# Fitting a helical minibinder to an ArsR family regulator

The site on this ArsR family transcriptional regulator from Actinomycetota posed a mixed chemical problem: aliphatic side chains, which favor burial, lay beside arginines and amides, which are costly to take out of water without a polar partner.

Target sequence: MAQASWTFLSNYGHVLVYLAKNPDARIRDIASAVGITERSAQGIIAELENAGYVAVKRIGRRNSYRVNPAKKFRHPVEADQSIAPLLKIFS

Starting minibinder, 94 residues: SEKEYEELMKSFNADVKMVKISFMDDVDEVDEELEKLKGKLSKKELKKKREKLVKKLIKSYIKDAKDLIKEYKAKNPHLKVDFDALLKKLLAVL

All structures and outcomes here came from comparing computed predictions, and none was measured.

The binder's first helix made most of the contacts. Its Met18 and Ile21 met the target's aliphatic patch, while an acidic stretch from Asp25 to Glu32 faced target arginines. From the second helix, Asp67 and Glu71 reached target Arg39. Each mutant was built on the running best, and every mutation was in the binder.

## The contact face of helix 1

With p.Met18Tyr, p.Glu32Arg and p.Glu71Leu, the modelled interface deteriorated sharply. Met18 had nestled among target Ile27, Gln42, Ile45 and Ala46, while the glutamates had paired with target Arg26 and Arg39, respectively. The mutant could not be placed reliably, so ring bulk and lost charge pairing both remained suspects.

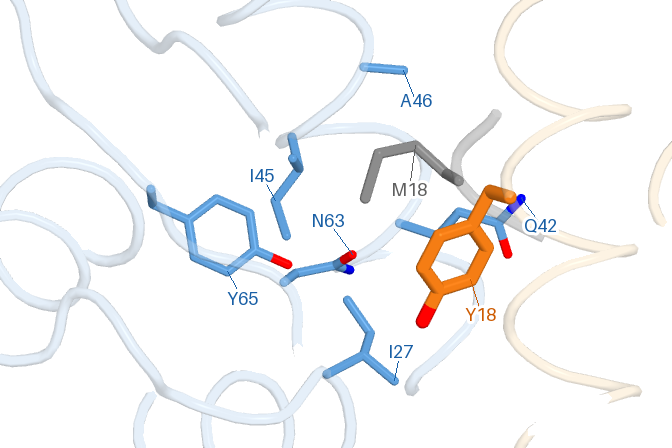
The p.Met18Tyr mutation is shown by target Ile27, Gln42, Ile45 and Ala46, with the old side chain gray, the new one orange and target residues blue. The close-ups each come from a single predicted structure, whose polar contacts are dashed; the text follows the consensus of the predictions, so the two can differ.

On its own, p.Met24Ala gave much lower predicted affinity. Methionine had rested against Arg58 on a target strand, and with alanine the binding mode became uncertain. A methyl group was probably too short to cover the arginine's aliphatic stem.

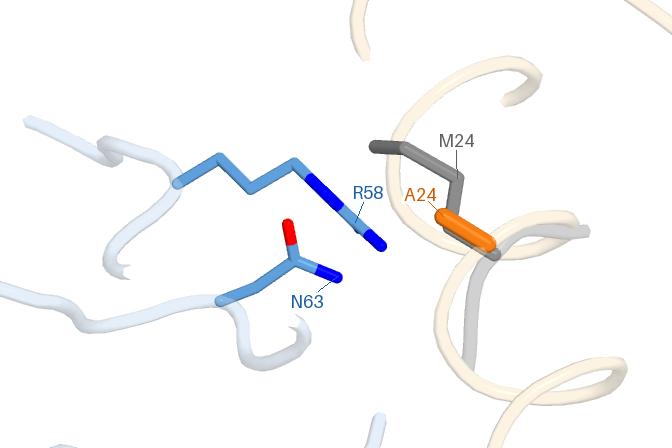
Overlaid on the earlier pose, p.Met24Ala appears with target Arg58 and Asn63.

Combining p.Asp15His, p.Ile62Gly and p.Ala85Glu improved the modelled interface, and all three were carried forward. Asp15 had only grazed target Gly43 and Ala46, whereas histidine settled against both. Binder positions 62 and 85, in the second and third helices, made no lasting target contact. A ring covering small helical residues was a plausible explanation, but it was not tested alone.

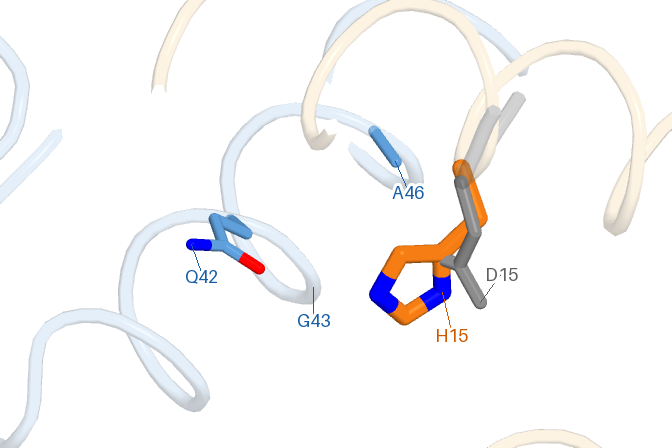
Target Gln42, Gly43 and Ala46 are drawn around p.Asp15His.

Predicted affinity was far lower for p.Ser11Leu, p.Ser22Val and p.Asp25Trp. Ser11 had scarcely reached target Asn50, but Ser22 had hydrogen-bonded to target Gln42. Asp25 had bonded to the target's Ile27 backbone and Asn63 while pairing with its Arg58. No dependable arrangement emerged, perhaps because valine and tryptophan could not sustain that polar network.

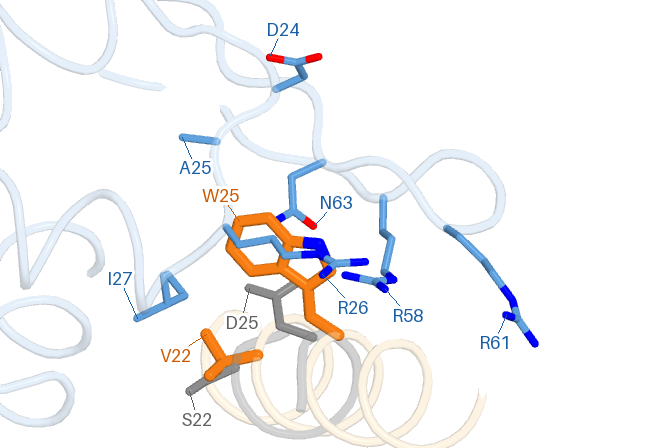
Both p.Asp25Trp and p.Ser22Val are overlaid on the earlier pose near target Arg26, Ile27, Arg58 and Asn63.

The mutant carrying p.Val19Asn, p.Asp31Glu and p.Glu71Lys had much lower predicted affinity. Asn19 gained a hydrogen bond to target Gln42, but binder Met18 stopped packing there. Position 31 lost its salt bridge to target Arg61, and both position 71 and Asp67 lost theirs to target Arg39. These losses apparently outweighed the new hydrogen bonding.

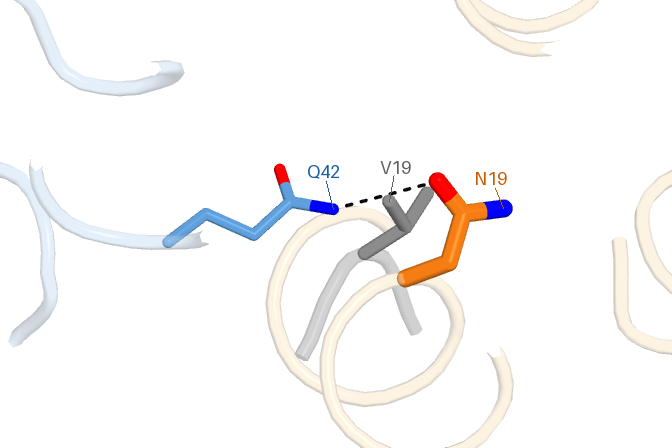
Here p.Val19Asn is shown beside target Gln42.

## The acidic stretch and its neighbors

The modelled interface deteriorated severely with p.Asp28Lys alone. Asp28 had formed salt bridges with target Arg58 and Arg61, and the mutant had no trustworthy placement. Lysine presumably turned attraction into repulsion.

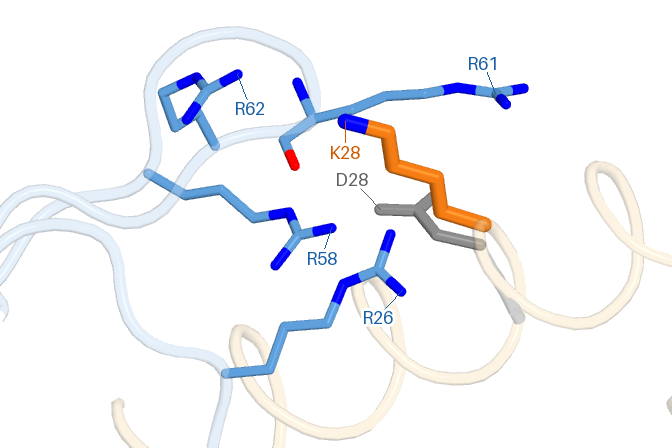
Superimposed on the earlier pose, p.Asp28Lys appears with target Arg26, Arg58, Arg61 and Arg62.

Together, p.Asp25Asn, p.Asp26Arg and p.Glu71Phe lowered predicted affinity. Asn25 kept the hydrogen bonds to target Ile27 and Asn63 but, being neutral, lost the salt bridge to Arg58. Binder position 26 exchanged a pairing with target Arg28 for one with target Glu38, leaving like charges near Arg28, and Phe71 let go of target Arg39. Asparagine's resemblance to aspartate may have limited the damage.

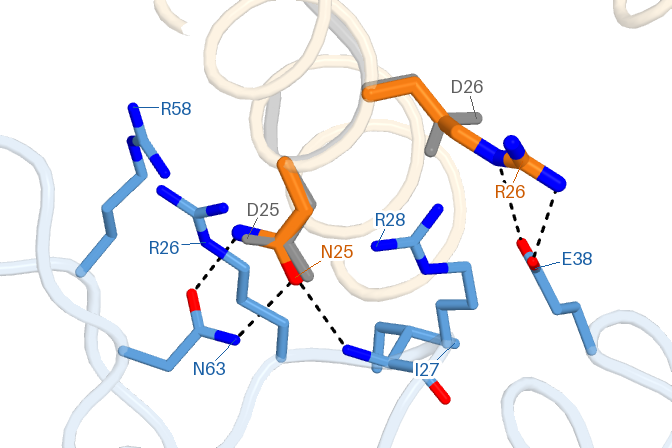
The p.Asp25Asn and p.Asp26Arg mutations are drawn with target Ile27, Arg28, Glu38, Arg58 and Asn63.

For p.Asp25Arg, predicted affinity was far lower. No convincing complex was found, and here position 25 alone was responsible. A long cation seemed ill suited to replace a compact hydrogen-bond acceptor at the target's Ile27 backbone, amid its arginines.

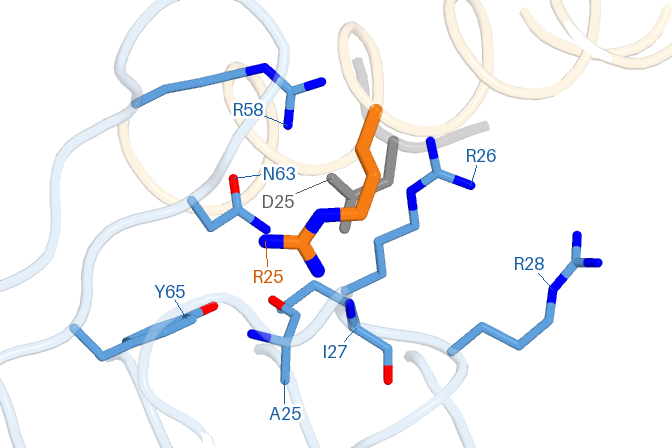
An overlay on the earlier pose shows p.Asp25Arg near target Arg26, Ile27, Arg58 and Asn63.

After p.Met18Gln, the modelled interface deteriorated greatly. Glutamine still lay against target Gln42, Ile45 and Ala46, and even added a hydrogen bond to target Glu49. However, binder His15 and Lys17 lost their packing on target Ala46 and Val56, respectively. Burying an amide in this greasy patch probably cost more than the new bond repaid.

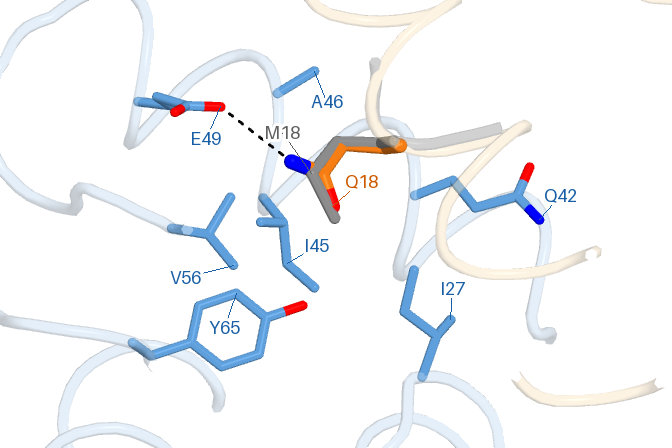
Target Gln42, Ile45, Ala46 and Glu49 frame p.Met18Gln.

Predicted affinity was essentially unchanged by p.Glu32Gln, which was not kept. The salt bridge to target Arg26 dwindled to a glancing contact, suggesting that this pair was dispensable by itself.

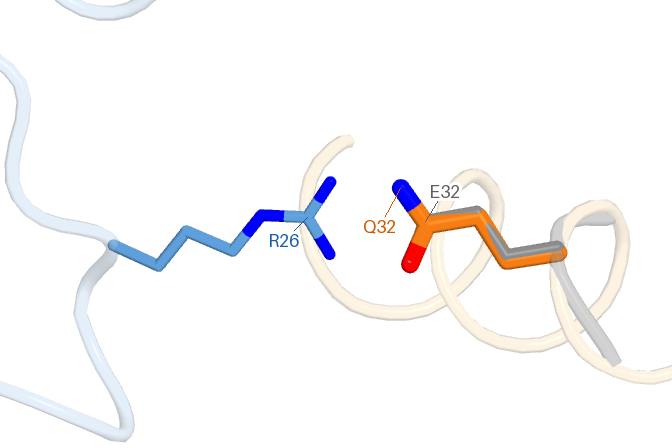
This view shows p.Glu32Gln with target Arg26.

With p.Met24Lys, p.Asp25Ser and p.Tyr61Glu, the modelled interface deteriorated badly. Met24 had leaned on target Arg58, Asp25 had held its polar network, and binder Tyr61 had only brushed target Glu38 and Gln42. The mutant's placement was uncertain. Lysine may have repelled Arg58, and serine may have been too short to replace aspartate.

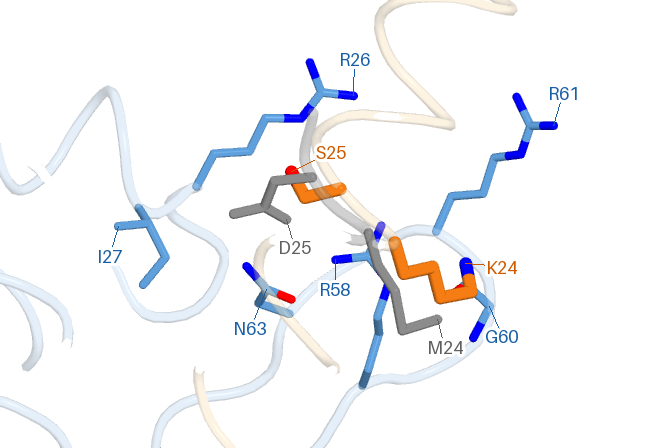
Laid onto the earlier pose, p.Asp25Ser and p.Met24Lys appear near target Ile27, Arg58 and Asn63.

## The aliphatic patch beside the strands

Predicted affinity was higher with p.Ile21Val, which joined the running best. In the preceding model, Ile21 had packed only against target Val56. Valine also reached target Ile27 and Asn63, with a backbone hydrogen bond to the latter, restoring contacts seen at the start. Dropping a methylene probably let the helix seat better. Binder His15 also gained a hydrogen bond to target Gln42 while leaving Ala46, and binder Lys17 left target Val56.

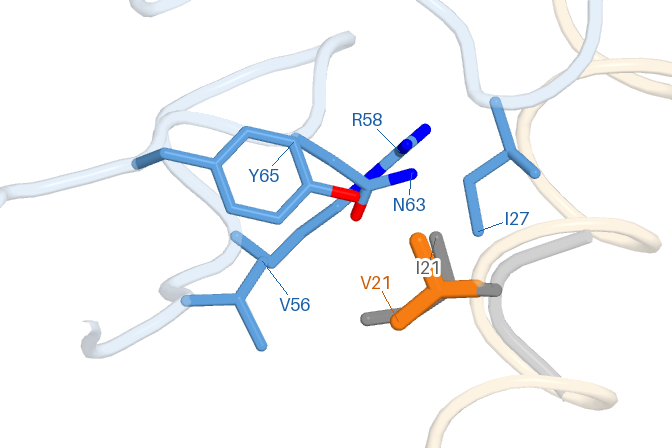
Target Ile27, Val56 and Asn63 are shown around p.Ile21Val.

The combination of p.Lys10Tyr, p.Val21Ala and p.Asp67Tyr made predicted affinity much lower. Tyr10 stayed on target Asn50. Ala21 retained the backbone bond but lost valine's packing, and Tyr67 gave up the salt bridge to target Arg39. Alanine may have been too small, though its effect was not isolated.

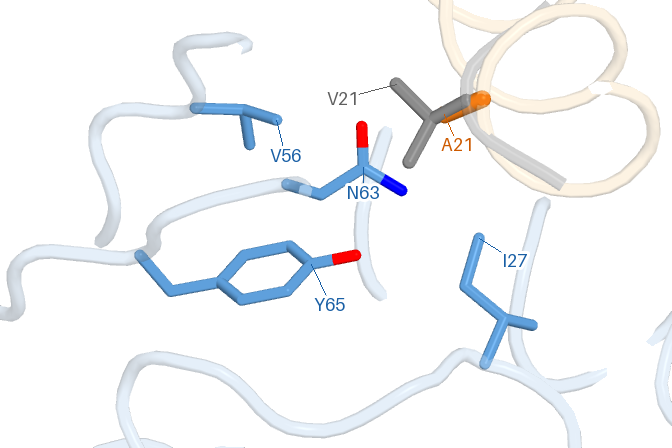
The p.Val21Ala mutation is pictured with target Ile27, Val56, Asn63 and Tyr65.

## Charged flanks and polar contacts

The modelled interface held about level with p.Glu29Asp, p.Lys49Arg and p.Tyr61Arg, so the running best stood. Asp29 kept the pairing with target Arg28 and added one with Arg26, the binder's new Arg61 paired with target Glu38, and binder position 49 made no stable contact. The extra salt bridges brought no evident gain.

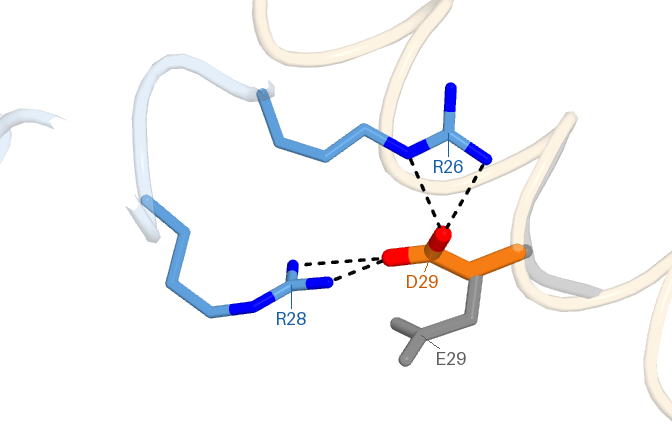
Target Arg26 and Arg28 accompany p.Glu29Asp.

The p.Lys40Glu mutation left predicted affinity about the same and was set aside. Neither residue at this binder loop position engaged the target steadily, which probably explained the tolerance for charge reversal.

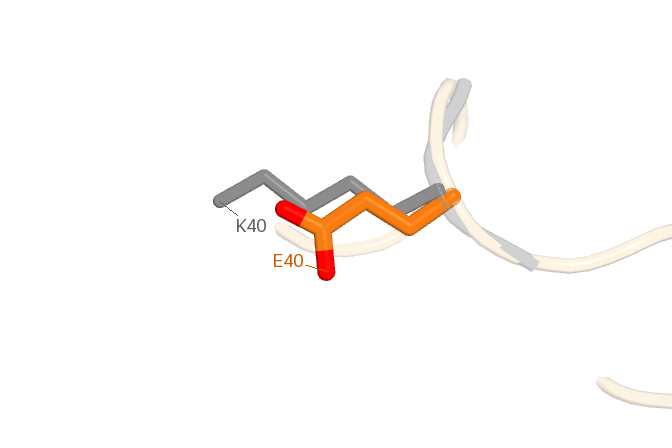
The p.Lys40Glu mutation is shown with no target residue near enough to draw.

Tried alone, p.Glu29Asp made little difference to predicted affinity and was not retained. Packing against target Arg26 again became a salt bridge, while the Arg28 pairing persisted. Either acid seemed adequate.

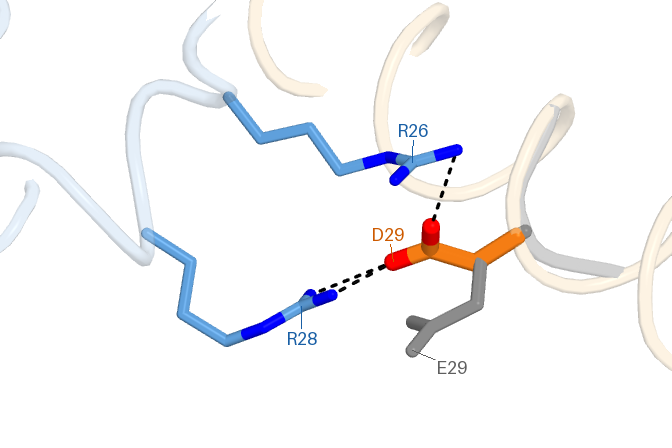
The single mutation p.Glu29Asp is drawn beside target Arg26 and Arg28.

A steep deterioration of the modelled interface followed p.Lys17His, p.Ser22Ala and p.Glu29Gln. His17 lost the salt bridge to target Glu49, and Gln29 lost the one to target Arg28. Ala22 packed against target Ile27 and Gln42 but lacked the hydroxyl that had bonded to Gln42. These polar losses may have added up.

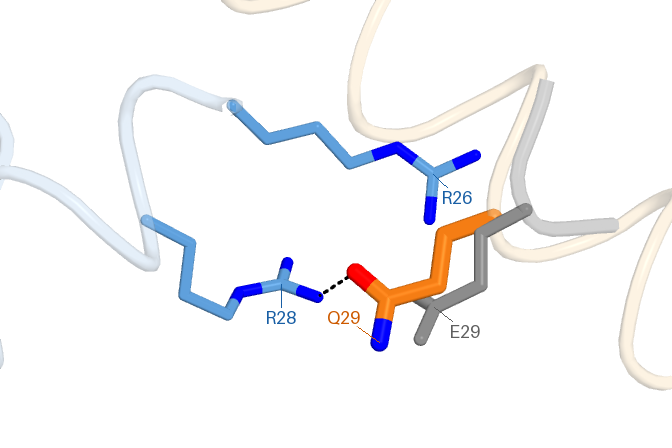
This close-up places p.Glu29Gln by target Arg26 and Arg28.

Predicted affinity was far lower with p.Lys17Leu, p.Glu32Met and p.Asp67Leu. Leu17 still touched target Glu49, but the salt bridges to target Glu49, Arg26 and Arg39 were gone. Since neutralizing Glu32 had been tolerated earlier, positions 17 and 67 were the likelier causes.

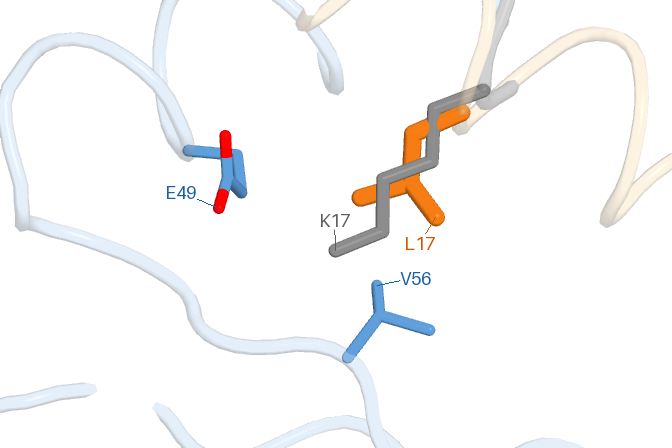
Target Glu49 and Val56 are displayed with p.Lys17Leu.

With p.His15Leu, p.Asp25Tyr and p.Asp67Gln, the modelled interface deteriorated heavily. His15 had hydrogen-bonded to target Gln42, Asp25 to target Ile27 and Asn63, and Asp67 had paired with target Arg39. The mutant lacked a credible binding mode. That fitted the other replacements of Asp25, although all three mutations could have contributed.

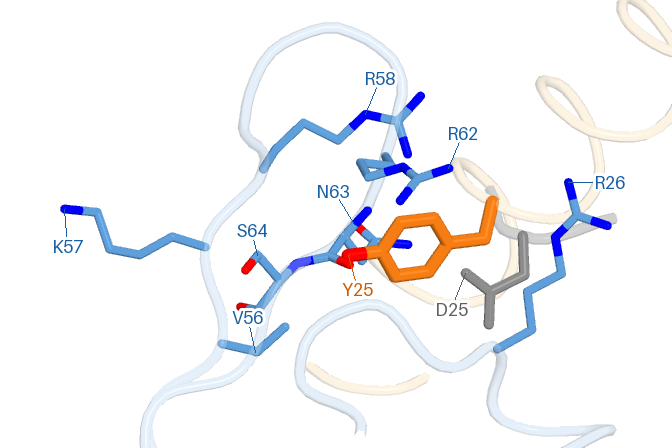
Mapped onto the earlier pose, p.Asp25Tyr appears with target Arg26, Arg58 and Asn63.

## The whole interface

The overall best design carried p.Asp15His, p.Ile21Val, p.Ile62Gly and p.Ala85Glu. Its predicted affinity was far higher than the starting design's, and its interface was modelled with confidence.

Final sequence: SEKEYEELMKSFNAHVKMVKVSFMDDVDEVDEELEKLKGKLSKKELKKKREKLVKKLIKSYGKDAKDLIKEYKAKNPHLKVDFDELLKKLLAVL

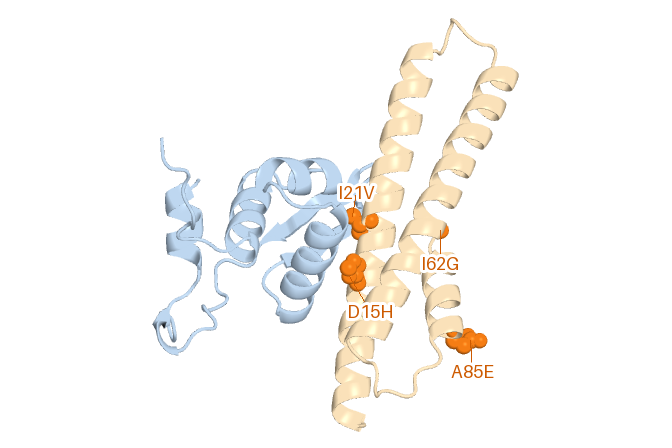
The final complex shows the target in pale blue and the binder in pale orange, with side chains that differ from the start as orange spheres.

The predictions favored a helix with closely fitted nonpolar side chains: Met18 against target Ile45 and Ala46, a compact Val21 against target Ile27 and Val56, and a long Met24 along target Arg58. Beside these, they favored Asp25 as an acceptor for the target backbone and Asp28 facing the arginines. Support for the binder's His15 ring, Lys17 cation, Ser22 hydroxyl and acids at 67 and 71 came only from combined mutations.

The models disfavored a polar amide at binder position 18, truncation at 24, and positive charge at 25 or 28. Extra salt bridges on the flanks brought no evident predicted benefit, whereas a small adjustment of fit at the center did.